Designing a nanobody against a Bacteroidota ester cyclase

A proline, followed directly by a second one, stands out in a loop of this target, an ester cyclase from a Bacteroidota bacterium. Proline has no backbone NH to donate, but it offers a binder a nonpolar ring and a carbonyl oxygen. All the structures and binding outcomes here are computed, not measured.

The target, possibly one domain of the protein, is: MNKNEELVRNVFKVWETGNTEEIEQYTDSNFMEHTPDPAFKSDKKGIEYVKDLISTYREAFSNLKVDIKQVITNENKAVVYSTFKGKHTGMLNDIPPTNKEVSFDNIDIMEINNGKISGHWGIADNLNLMMQIGVLTEAELHPH

The starting nanobody is: EVQLVESGGGLVQAGGSLRLSCVASGISLGDRLMAWYRQPPGNERDWVATIAQGSTSIADSVKGRFTVSRDNAKNTLYLQMNSLEPEDTATYYCWDYIYNIWGQGTLVTVSS

Predicted starting complex, target first:
């Protein structure tokens, strides 16, 4: 396992443990999030944004697991395809707990400089997540 | 227009029971995500219970005492409140996630 793959796998372990201070070991002080989640309400930047995001998801979903399916690396980037799994037992922003089991895919692109993550782009399958927890149904997506 | 109207609140002694109703108009409840919230006097709204497709969730503070259900034939959401305590005193609101609409609330007062 190369060092860039090991680095990103360690990052996703923080999502499973919730020890968000550990993210600082893996993340450059000038870290930039390029695709902030528009449904996630945070005024924080850089590393603090990442900590806040992890904490929000950990509070919203119990037994959160990250099933890493593929890791593709070169010298300065990693792309991770993963599935997040858990149970919706806490608040997710303004969405109250539903007790629904969730399983939703993520693609994450990480820029790596000097053995630390310096940038992130990500896409989560939020439509699937929202349908699983019941905030969206096919009938309600297009009311007339 | 979509409207939610709560009823069933009132004065009850500690240990008593009440059933709150929320009647919807302008929408069919179906399997929609709906919730009960409460606002104690001088405080912010707190989540109480959620009902979604095939699932309910109850706040820890009232778990074992409150249950949420719905009757689609009557287009009505219910909150059954048992073993009431003075700290359950609040205005209770029903809420629809999709339309982000609230009812006007129904006051529950639990006396010691």
């Amino acid at each position: 396992m190369n060092k860039n793959e090991e680095l990103v796998r360690n990052v996703f372990k923080v999502w499973e443990t919730g020890n968000t201070e550990e993210i600082e070991q893996y993340t450059d002080s000038n870290f930039m999030e390029h695709t902030p989640d528009p449904a996630f309400k945070s005024d924080k930047k850089g590393i603090e944004y990442v900590k806040d995001l992890i904490s929000t998801y950990r509070e919203a979903f119990s037994n959160l697991k990250v099933d890493i399916k593929q890791v593709i690396t070169n010298e300065n980037k990693a792309v991770v395809y993963s599935t997040f799994k858990g149970k919706h037992t806490g608040m997710l922003n303004d969405i109250p707990p539903t007790n629904k089991e969730v399983s939703f895919d993520n693609i994450d692109i990480m820029e790596i400089n000097n053995g630390k993550i310096s940038g992130h782009w990500g896409i989560a399958d939020n439509l699937n997540l929202m349908m699983q927890i019941g905030v969206l149904t096919e009938a309600e997506l297009h009311p007339h | 227009e979509v409207q939610l109207v709560e009823s069933g609140g009132g004065l009850v002694q500690a240990g008593g029971s009440l059933r709150l109703s929320c009647v919807a108009s302008g929408i069919s409840l179906g399997d929609r995500l709906m919730a009960w919230y409460r606002q104690p006097p001088g405080n912010e709204r707190d989540w109480v219970a959620t009902i979604a497709q095939g699932s309910t969730s109850i706040a820890d503070s009232v778990k074992g005492r409150f249950t949420v259900s719905r009757d689609n034939a009557k287009n009505t959401l219910y909150l059954q409140m048992n073993s009431l305590e003075p700290e359950d005193t609040a205005t209770y609101y029903c809420w629809d996630y999709i339309y982000n609409i609230w009812g006007q609330g129904t006051l529950v007062t639990v006396s010691s």

Numbering runs sequentially along each chain, without an antibody scheme. At the start, the binder's Trp47 and Trp95 rest against the proline pair, target Pro96 and Pro97. Its CDR2 loop follows target Pro97 through Lys100, while CDR1 and CDR3 reach target Val135 and Glu140. Every mutation below is in the binder, and each variant is made from, and compared with, the best design so far.

What happens on mutating tyrosine 97 to lysine and isoleucine 98 to lysine, both in CDR3? Result: the pair is predicted to improve binding. Lys97 keeps the tyrosine's contact with target Ile95 and Val135 and adds a salt bridge to target Asp94. Lys98 forms a salt bridge with target Glu140, which isoleucine only leaned against. Matching these acidic residues probably helps, though neither lysine is tested alone. Both carry forward.

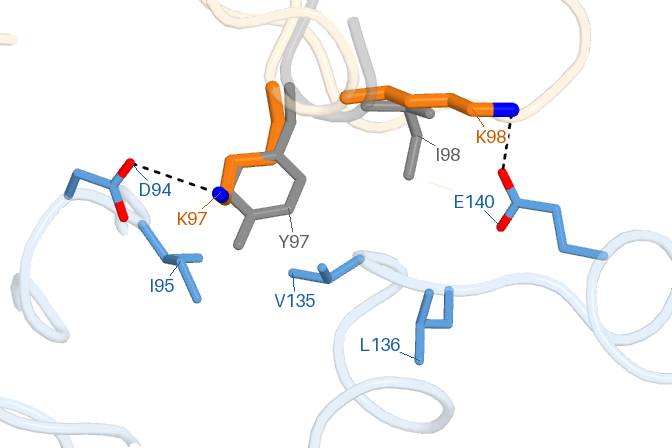
Lys97 and Lys98 near target Asp94 and Glu140, with old side chains gray, new ones orange and target residues blue. The close-ups each come from a single predicted structure, whose polar contacts are dashed; the description keeps to bonds found in a majority of the models.

How does the design take threonine 50 to arginine, glycine 54 to proline, serine 57 to glutamate and lysine 97 to serine? Result: computed binding drops sharply. The model cannot place this variant reliably. Thr50 was hydrogen bonding to the backbone of target Pro97, and Ser57 lay along target Pro97 to Asn99, so long charged replacements may crowd the loop. Serine is also probably too short to reach target Asp94.

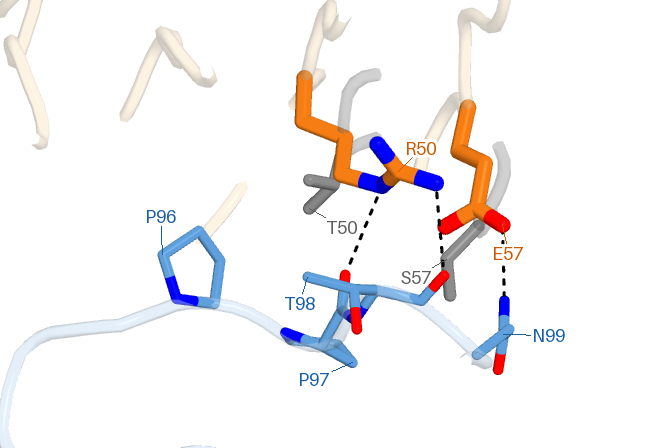
Arg50 and Glu57 beside target Pro96 to Asn99.

What about threonine 50 to valine with glutamine 53 to glutamate, both in CDR2? Result: this variant is predicted to bind more weakly. Valine has threonine's shape without its hydroxyl. It still touches the target loop but loses the hydrogen bond to target Pro97, which binder Ser57 picks up instead. Glu53 preserves the backbone hydrogen bond to target Lys100. The missing hydroxyl is a plausible cause, but the new charge may matter too.

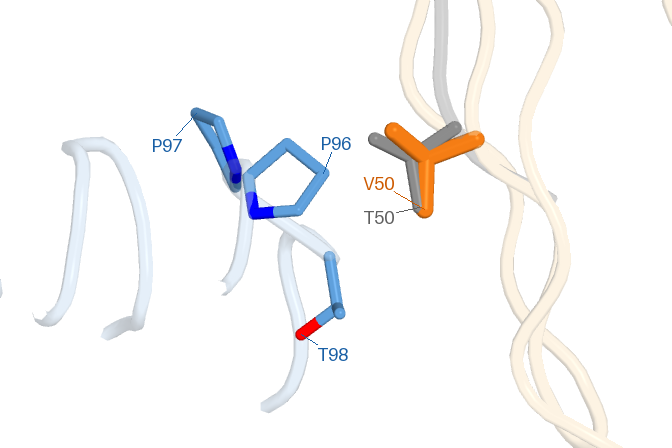
Val50 beside target Pro96, Pro97 and Thr98.

What follows from leucine 33 to histidine, threonine 50 to leucine, serine 57 to threonine and lysine 97 to valine? Result: by the model, binding becomes far less likely. No dependable complex emerges. Leu33, in CDR1, had bridged target Pro96, Thr98 and Gly134, a patch that may suit a polar ring poorly. Leucine at 50 cannot make threonine's hydrogen bond, and valine at 97 cannot form a salt bridge.

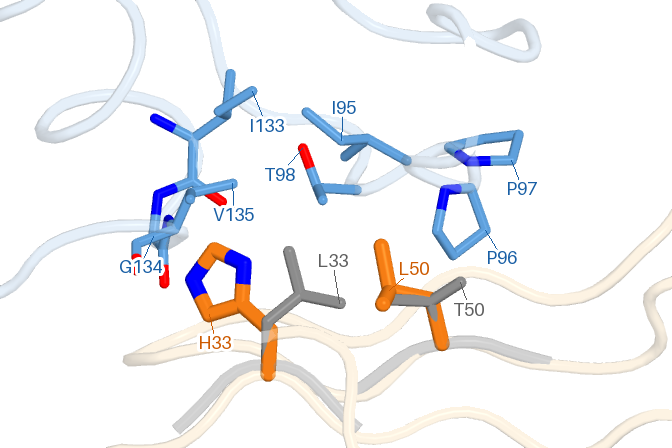
His33 and Leu50 laid onto the earlier design's pose, near target Pro96, Thr98 and Gly134.

What does CDR2 make of threonine 56 to valine and serine 57 to valine? Result: the two are predicted to impair binding severely. The binder's position becomes uncertain. Thr56 bonded to target Asn99 through its backbone, which valine could also do, so that contact does not explain the loss. A branched side chain at 57 may fit badly against the target loop.

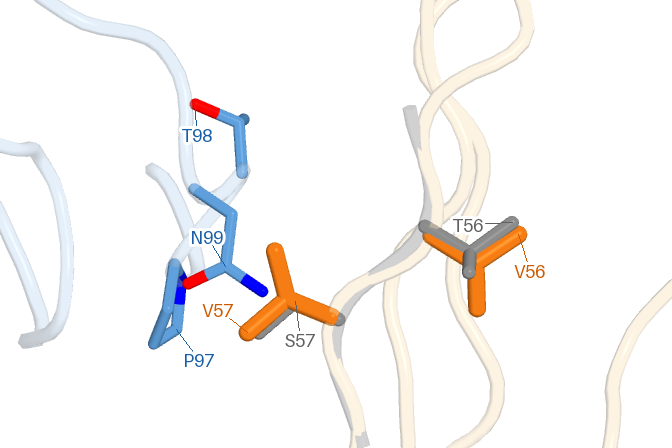
Val56 and Val57 laid onto the earlier design's pose, beside target Pro97 to Asn99.

How do leucine 33 to valine, alanine 35 to glycine, threonine 50 to valine and serine 55 to arginine fare? Result: computed binding falls a long way. The model settles on no clear arrangement. Val33 and Gly35 trim nonpolar surface near target Pro96. The other two mutations remove hydroxyls that bonded to the target backbone, Thr50's at Pro97 and Ser55's at Thr98. Any of these losses could contribute.

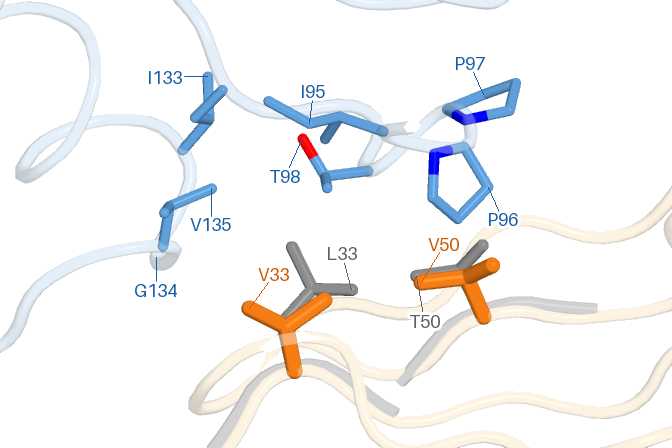
Val33 and Val50 laid onto the earlier design's pose, near target Pro96 to Thr98.

What comes of serine 57 to tryptophan with tryptophan 95 to tyrosine? Result: the variant is predicted to bind much more weakly. Trp57 touches target Pro97 and Asn99 but no longer Thr98. Tyr95 gives up the tryptophan's contact with target Pro96 and only grazes target Asp94. New hydrogen bonds appear elsewhere, including to target Gly134 and Met131, while binder Ser55 loses its bond to target Thr98. The binder seems to shift its grip on the loop.

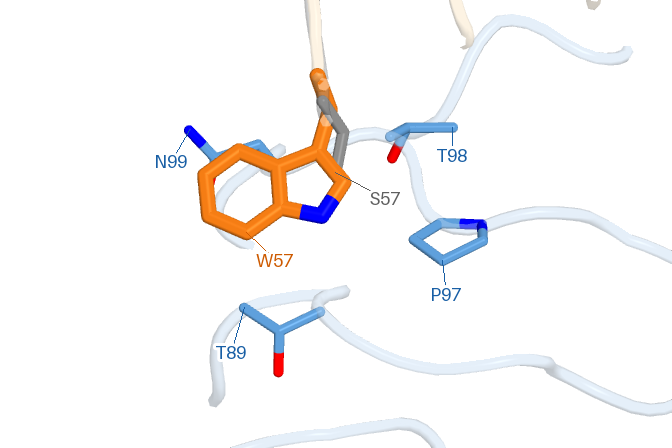
Trp57 near target Thr89, Pro97 and Asn99.

What is the effect of alanine 35 to isoleucine, threonine 50 to arginine, tryptophan 95 to arginine and lysine 97 to arginine? Result: the model rates this variant far less likely to bind. Its placement is unreliable. Arg97 preserves the charge that paired with target Asp94, but the other mutations put bulk or charge where Ala35, Thr50 and Trp95 surrounded target Pro96. A proline ring offers nothing to balance a charge.

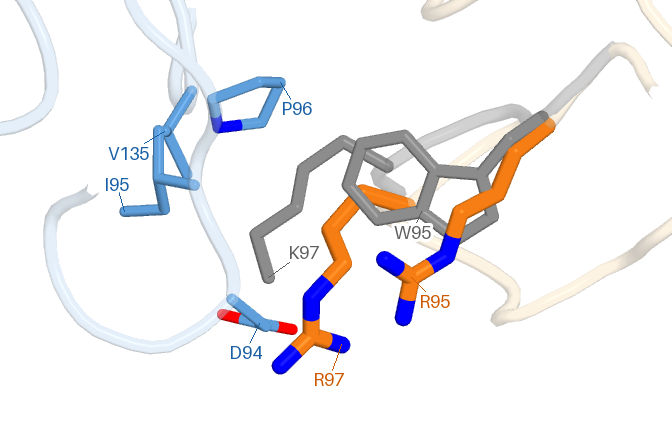
Arg95 and Arg97 laid onto the earlier design's pose, near target Asp94, Ile95 and Pro96.

What about alanine 52 to tyrosine and serine 55 to methionine? Result: predicted binding weakens greatly. There is no trustworthy complex to inspect. Ala52 only brushed target Thr98 and Ile133, but the gap may be too small for an aromatic ring. Methionine cannot replace Ser55's hydrogen bond to the backbone of target Thr98.

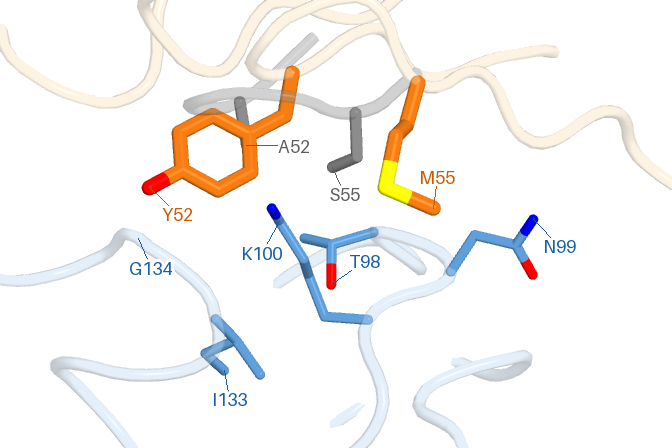
Tyr52 and Met55 near target Thr98, Lys100 and Ile133.

And serine 55 to methionine paired with serine 57 to histidine? Result: computed binding again goes down steeply. The model leaves the docking unresolved. Both serines sat against the target stretch from Pro97 to Lys100, and larger side chains may hold CDR2 away from it. Met55 is shared with the previous variant, which makes it a suspect without isolating it.

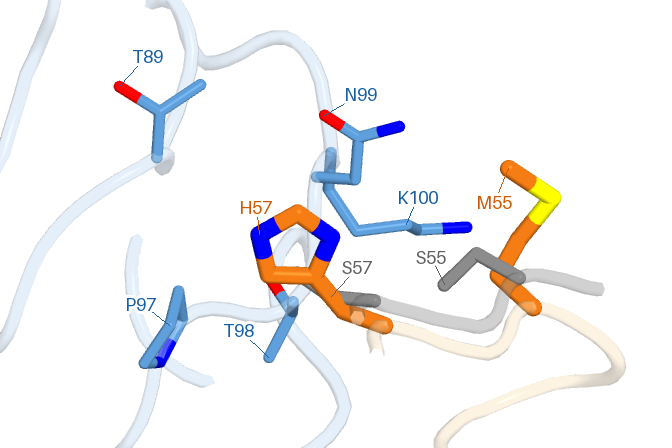
Met55 and His57 beside target Pro97 to Lys100.

How does the interface respond to leucine 33 to tyrosine and threonine 50 to methionine? Result: they are predicted to impair binding heavily. Tyr33 extends leucine's contacts to target Ile95 and Val135 and hydrogen bonds to the backbone of target Pro96. Met50, however, loses the bond to target Pro97. Binder Ser57 takes it over but gives up its packing on target Pro97 and Thr98, and binder Thr56 releases target Asn99. A richer contact in one place apparently cannot offset a disturbed CDR2.

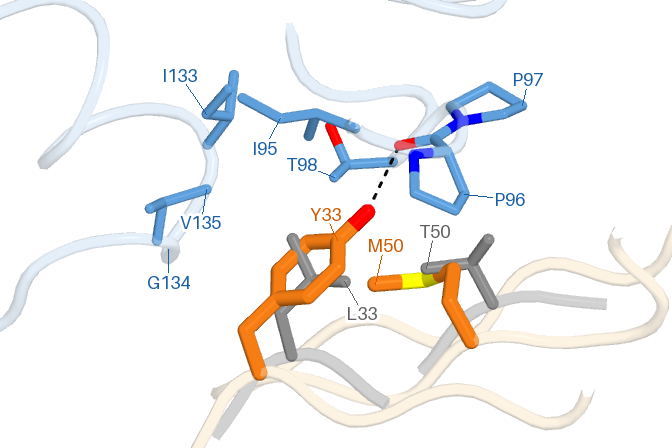
Tyr33 and Met50 near target Pro96, Thr98 and Val135.

What happens with alanine 52 to glycine, threonine 56 to aspartate, serine 57 to arginine and lysine 97 to glycine? Result: the design is expected to bind far more weakly. No convincing binding position is found. Arg57 puts a long side chain where serine lay close to the target loop, and Gly97 has nothing with which to reach target Asp94, Ile95 or Val135. The glycines may also loosen the binder's loops.

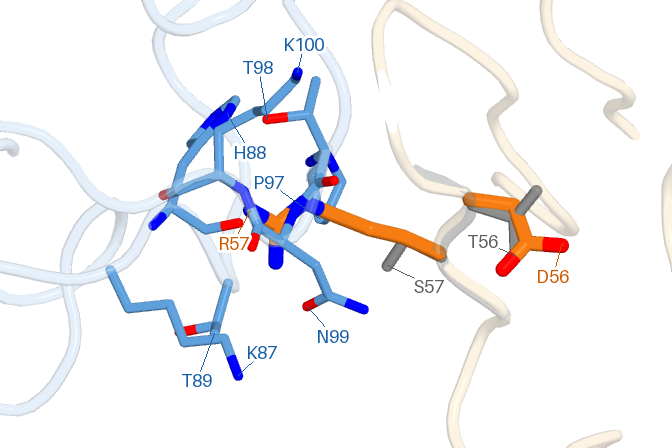
Asp56 and Arg57 laid onto the earlier design's pose, near target Thr89, Pro97 and Asn99.

Where do leucine 33 to phenylalanine, alanine 35 to tryptophan, threonine 50 to proline and serine 57 to tyrosine lead? Result: binding is much less likely, by the model. The complex is poorly defined. Aromatic rings replace smaller residues that faced target Pro96 and Pro97, probably overfilling the space, and proline at 50 lacks the hydroxyl that bonded to the target backbone.

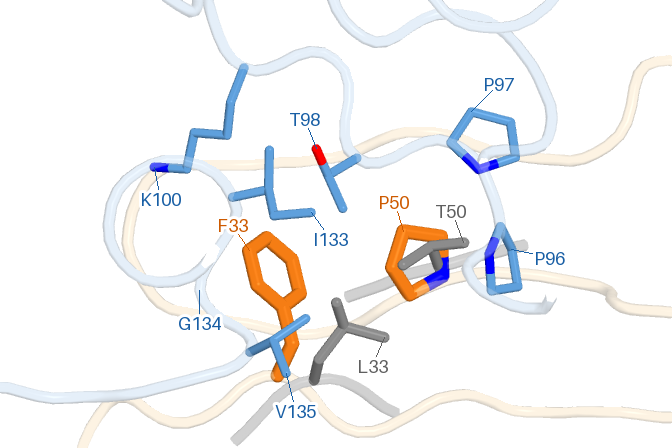
Phe33 and Pro50 near target Pro96, Pro97 and Gly134.

What do leucine 33 to asparagine and glycine 54 to arginine do? Result: computed binding suffers a large fall. The model cannot seat the binder with confidence. Asparagine is close to leucine in size but polar, so it may be a poor partner for target Pro96. Gly54 skimmed target Lys100, and an arginine there could bring like charges together.

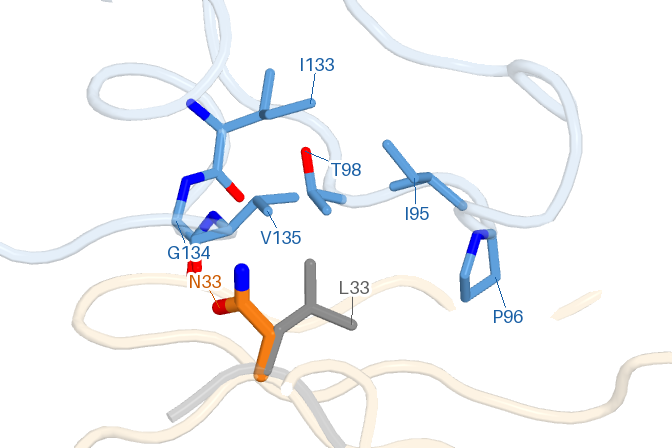
Asn33 laid onto the earlier design's pose, near target Pro96, Thr98 and Gly134.

What about alanine 52 to valine, glycine 54 to aspartate, serine 57 to alanine and lysine 97 to tyrosine? Result: this variant is predicted to bind more tightly. Val52 sits against target Thr98 and Gly134, where alanine made only glancing contact, and Ala57 keeps serine's contacts with target Pro97 to Asn99. Asp54 makes no lasting contact, while binder Gln53 now bonds to target Lys100 through its side chain instead of its backbone. The restored Tyr97 covers target Ile95 and Val135 without the salt bridge to Asp94, which is evidently dispensable here. A snugger CDR2 may explain the gain, though no mutation is isolated. All four carry forward, alongside Lys98.

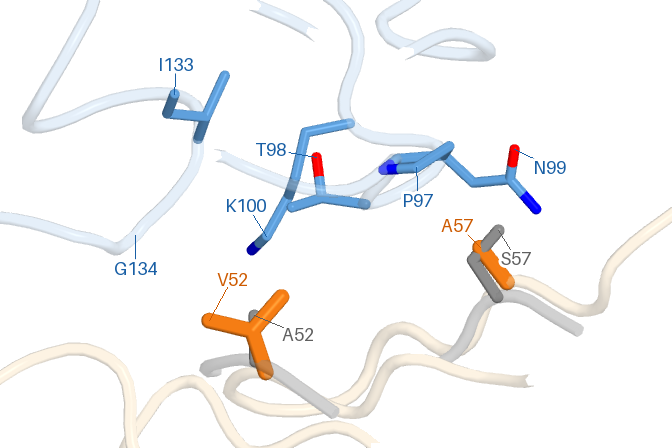
Val52 and Ala57 near target Pro97, Thr98 and Gly134.

What comes of serine 28 to threonine, glycine 30 to glutamate and aspartate 31 to leucine in CDR1, with isoleucine 58 to tyrosine in CDR2? Result: predicted binding stays about the same. None of these positions holds a steady contact with the target before or after, which probably explains the tolerance. The best design so far stands.

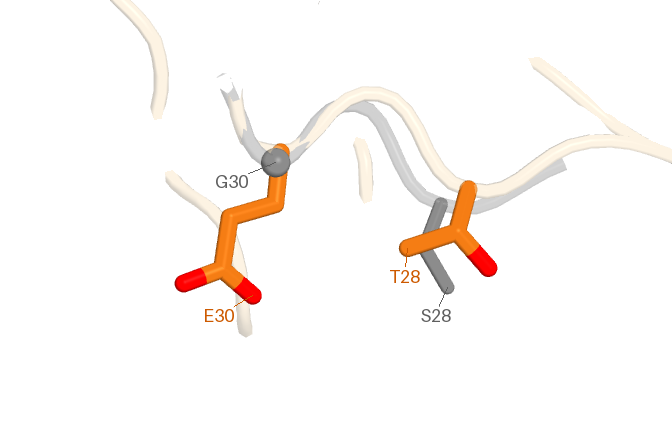
Thr28 and Glu30, with no target residue close enough to draw.

And glycine 30 to glutamate with isoleucine 58 to leucine? Result: computed binding is essentially unchanged. Neither the old nor the new residues engage the target consistently, and the mutations are not kept.

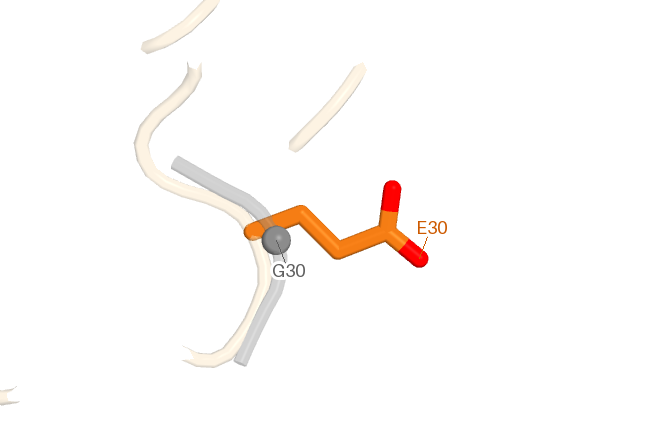
Glu30, with no target residue near enough to show.

How do glutamine 53 to tyrosine and alanine 57 to histidine fare? Result: the pair is predicted to impair binding greatly. Tyr53 loses glutamine's hydrogen bond to target Lys100 and only brushes that residue, Gly134 and Thr137. His57 keeps contact with target Pro97 and Asn99 but loses Thr98, as tryptophan did, and binder Thr56 no longer bonds to target Asn99. The rings may push CDR2 out of line.

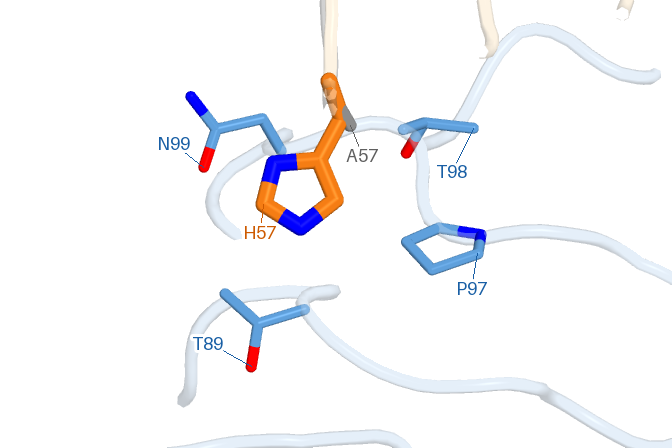
His57 near target Thr89, Pro97 and Asn99.

The best design overall carries Val52, Asp54, Ala57 and Lys98, with Tyr97 back as it began. It is predicted to bind far more tightly than the starting nanobody, and the model is confident of its interface.

Its sequence is: EVQLVESGGGLVQAGGSLRLSCVASGISLGDRLMAWYRQPPGNERDWVATIVQDSTAIADSVKGRFTVSRDNAKNTLYLQMNSLEPEDTATYYCWDYKYNIWGQGTLVTVSS

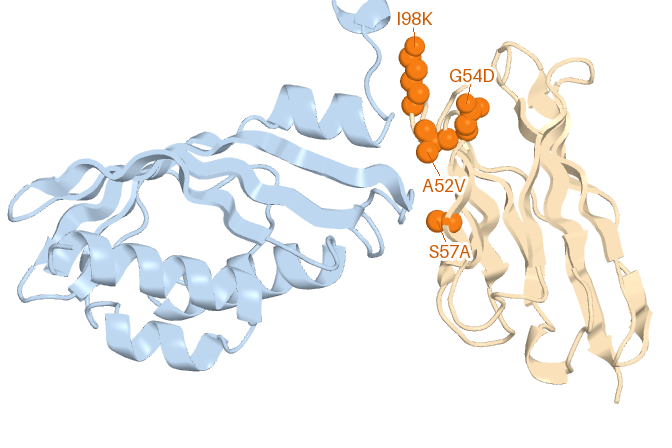
The whole final complex, with the target pale blue, the binder pale orange and side chains that differ from the start as orange spheres.

What does this target want from a binder? The predictions favor a close fit along the target stretch from Pro96 to Lys100. Binder Leu33, Trp47 and Trp95 give target Pro96 a nonpolar surround. Small hydroxyl side chains, binder Thr50 and Ser55, bond to the backbone of target Pro97 and Thr98, while binder Gln53 bonds to target Lys100 and the backbone of binder Thr56 to target Asn99. Binder position 52 suits a modest nonpolar residue such as valine, and 57 suits alanine or serine. In CDR3, the predictions favor tyrosine or lysine at 97 to cover target Ile95 and Val135, and lysine at 98 to pair with target Glu140.

They disfavor anything larger than serine at binder position 57, loss of the hydroxyl at 50 or 55, and replacement of Leu33 or Trp95. Binder positions 28, 30, 31 and 58 accept the changes tried with little effect. Since the mutations all come in groups, these preferences are inferred from recurring patterns.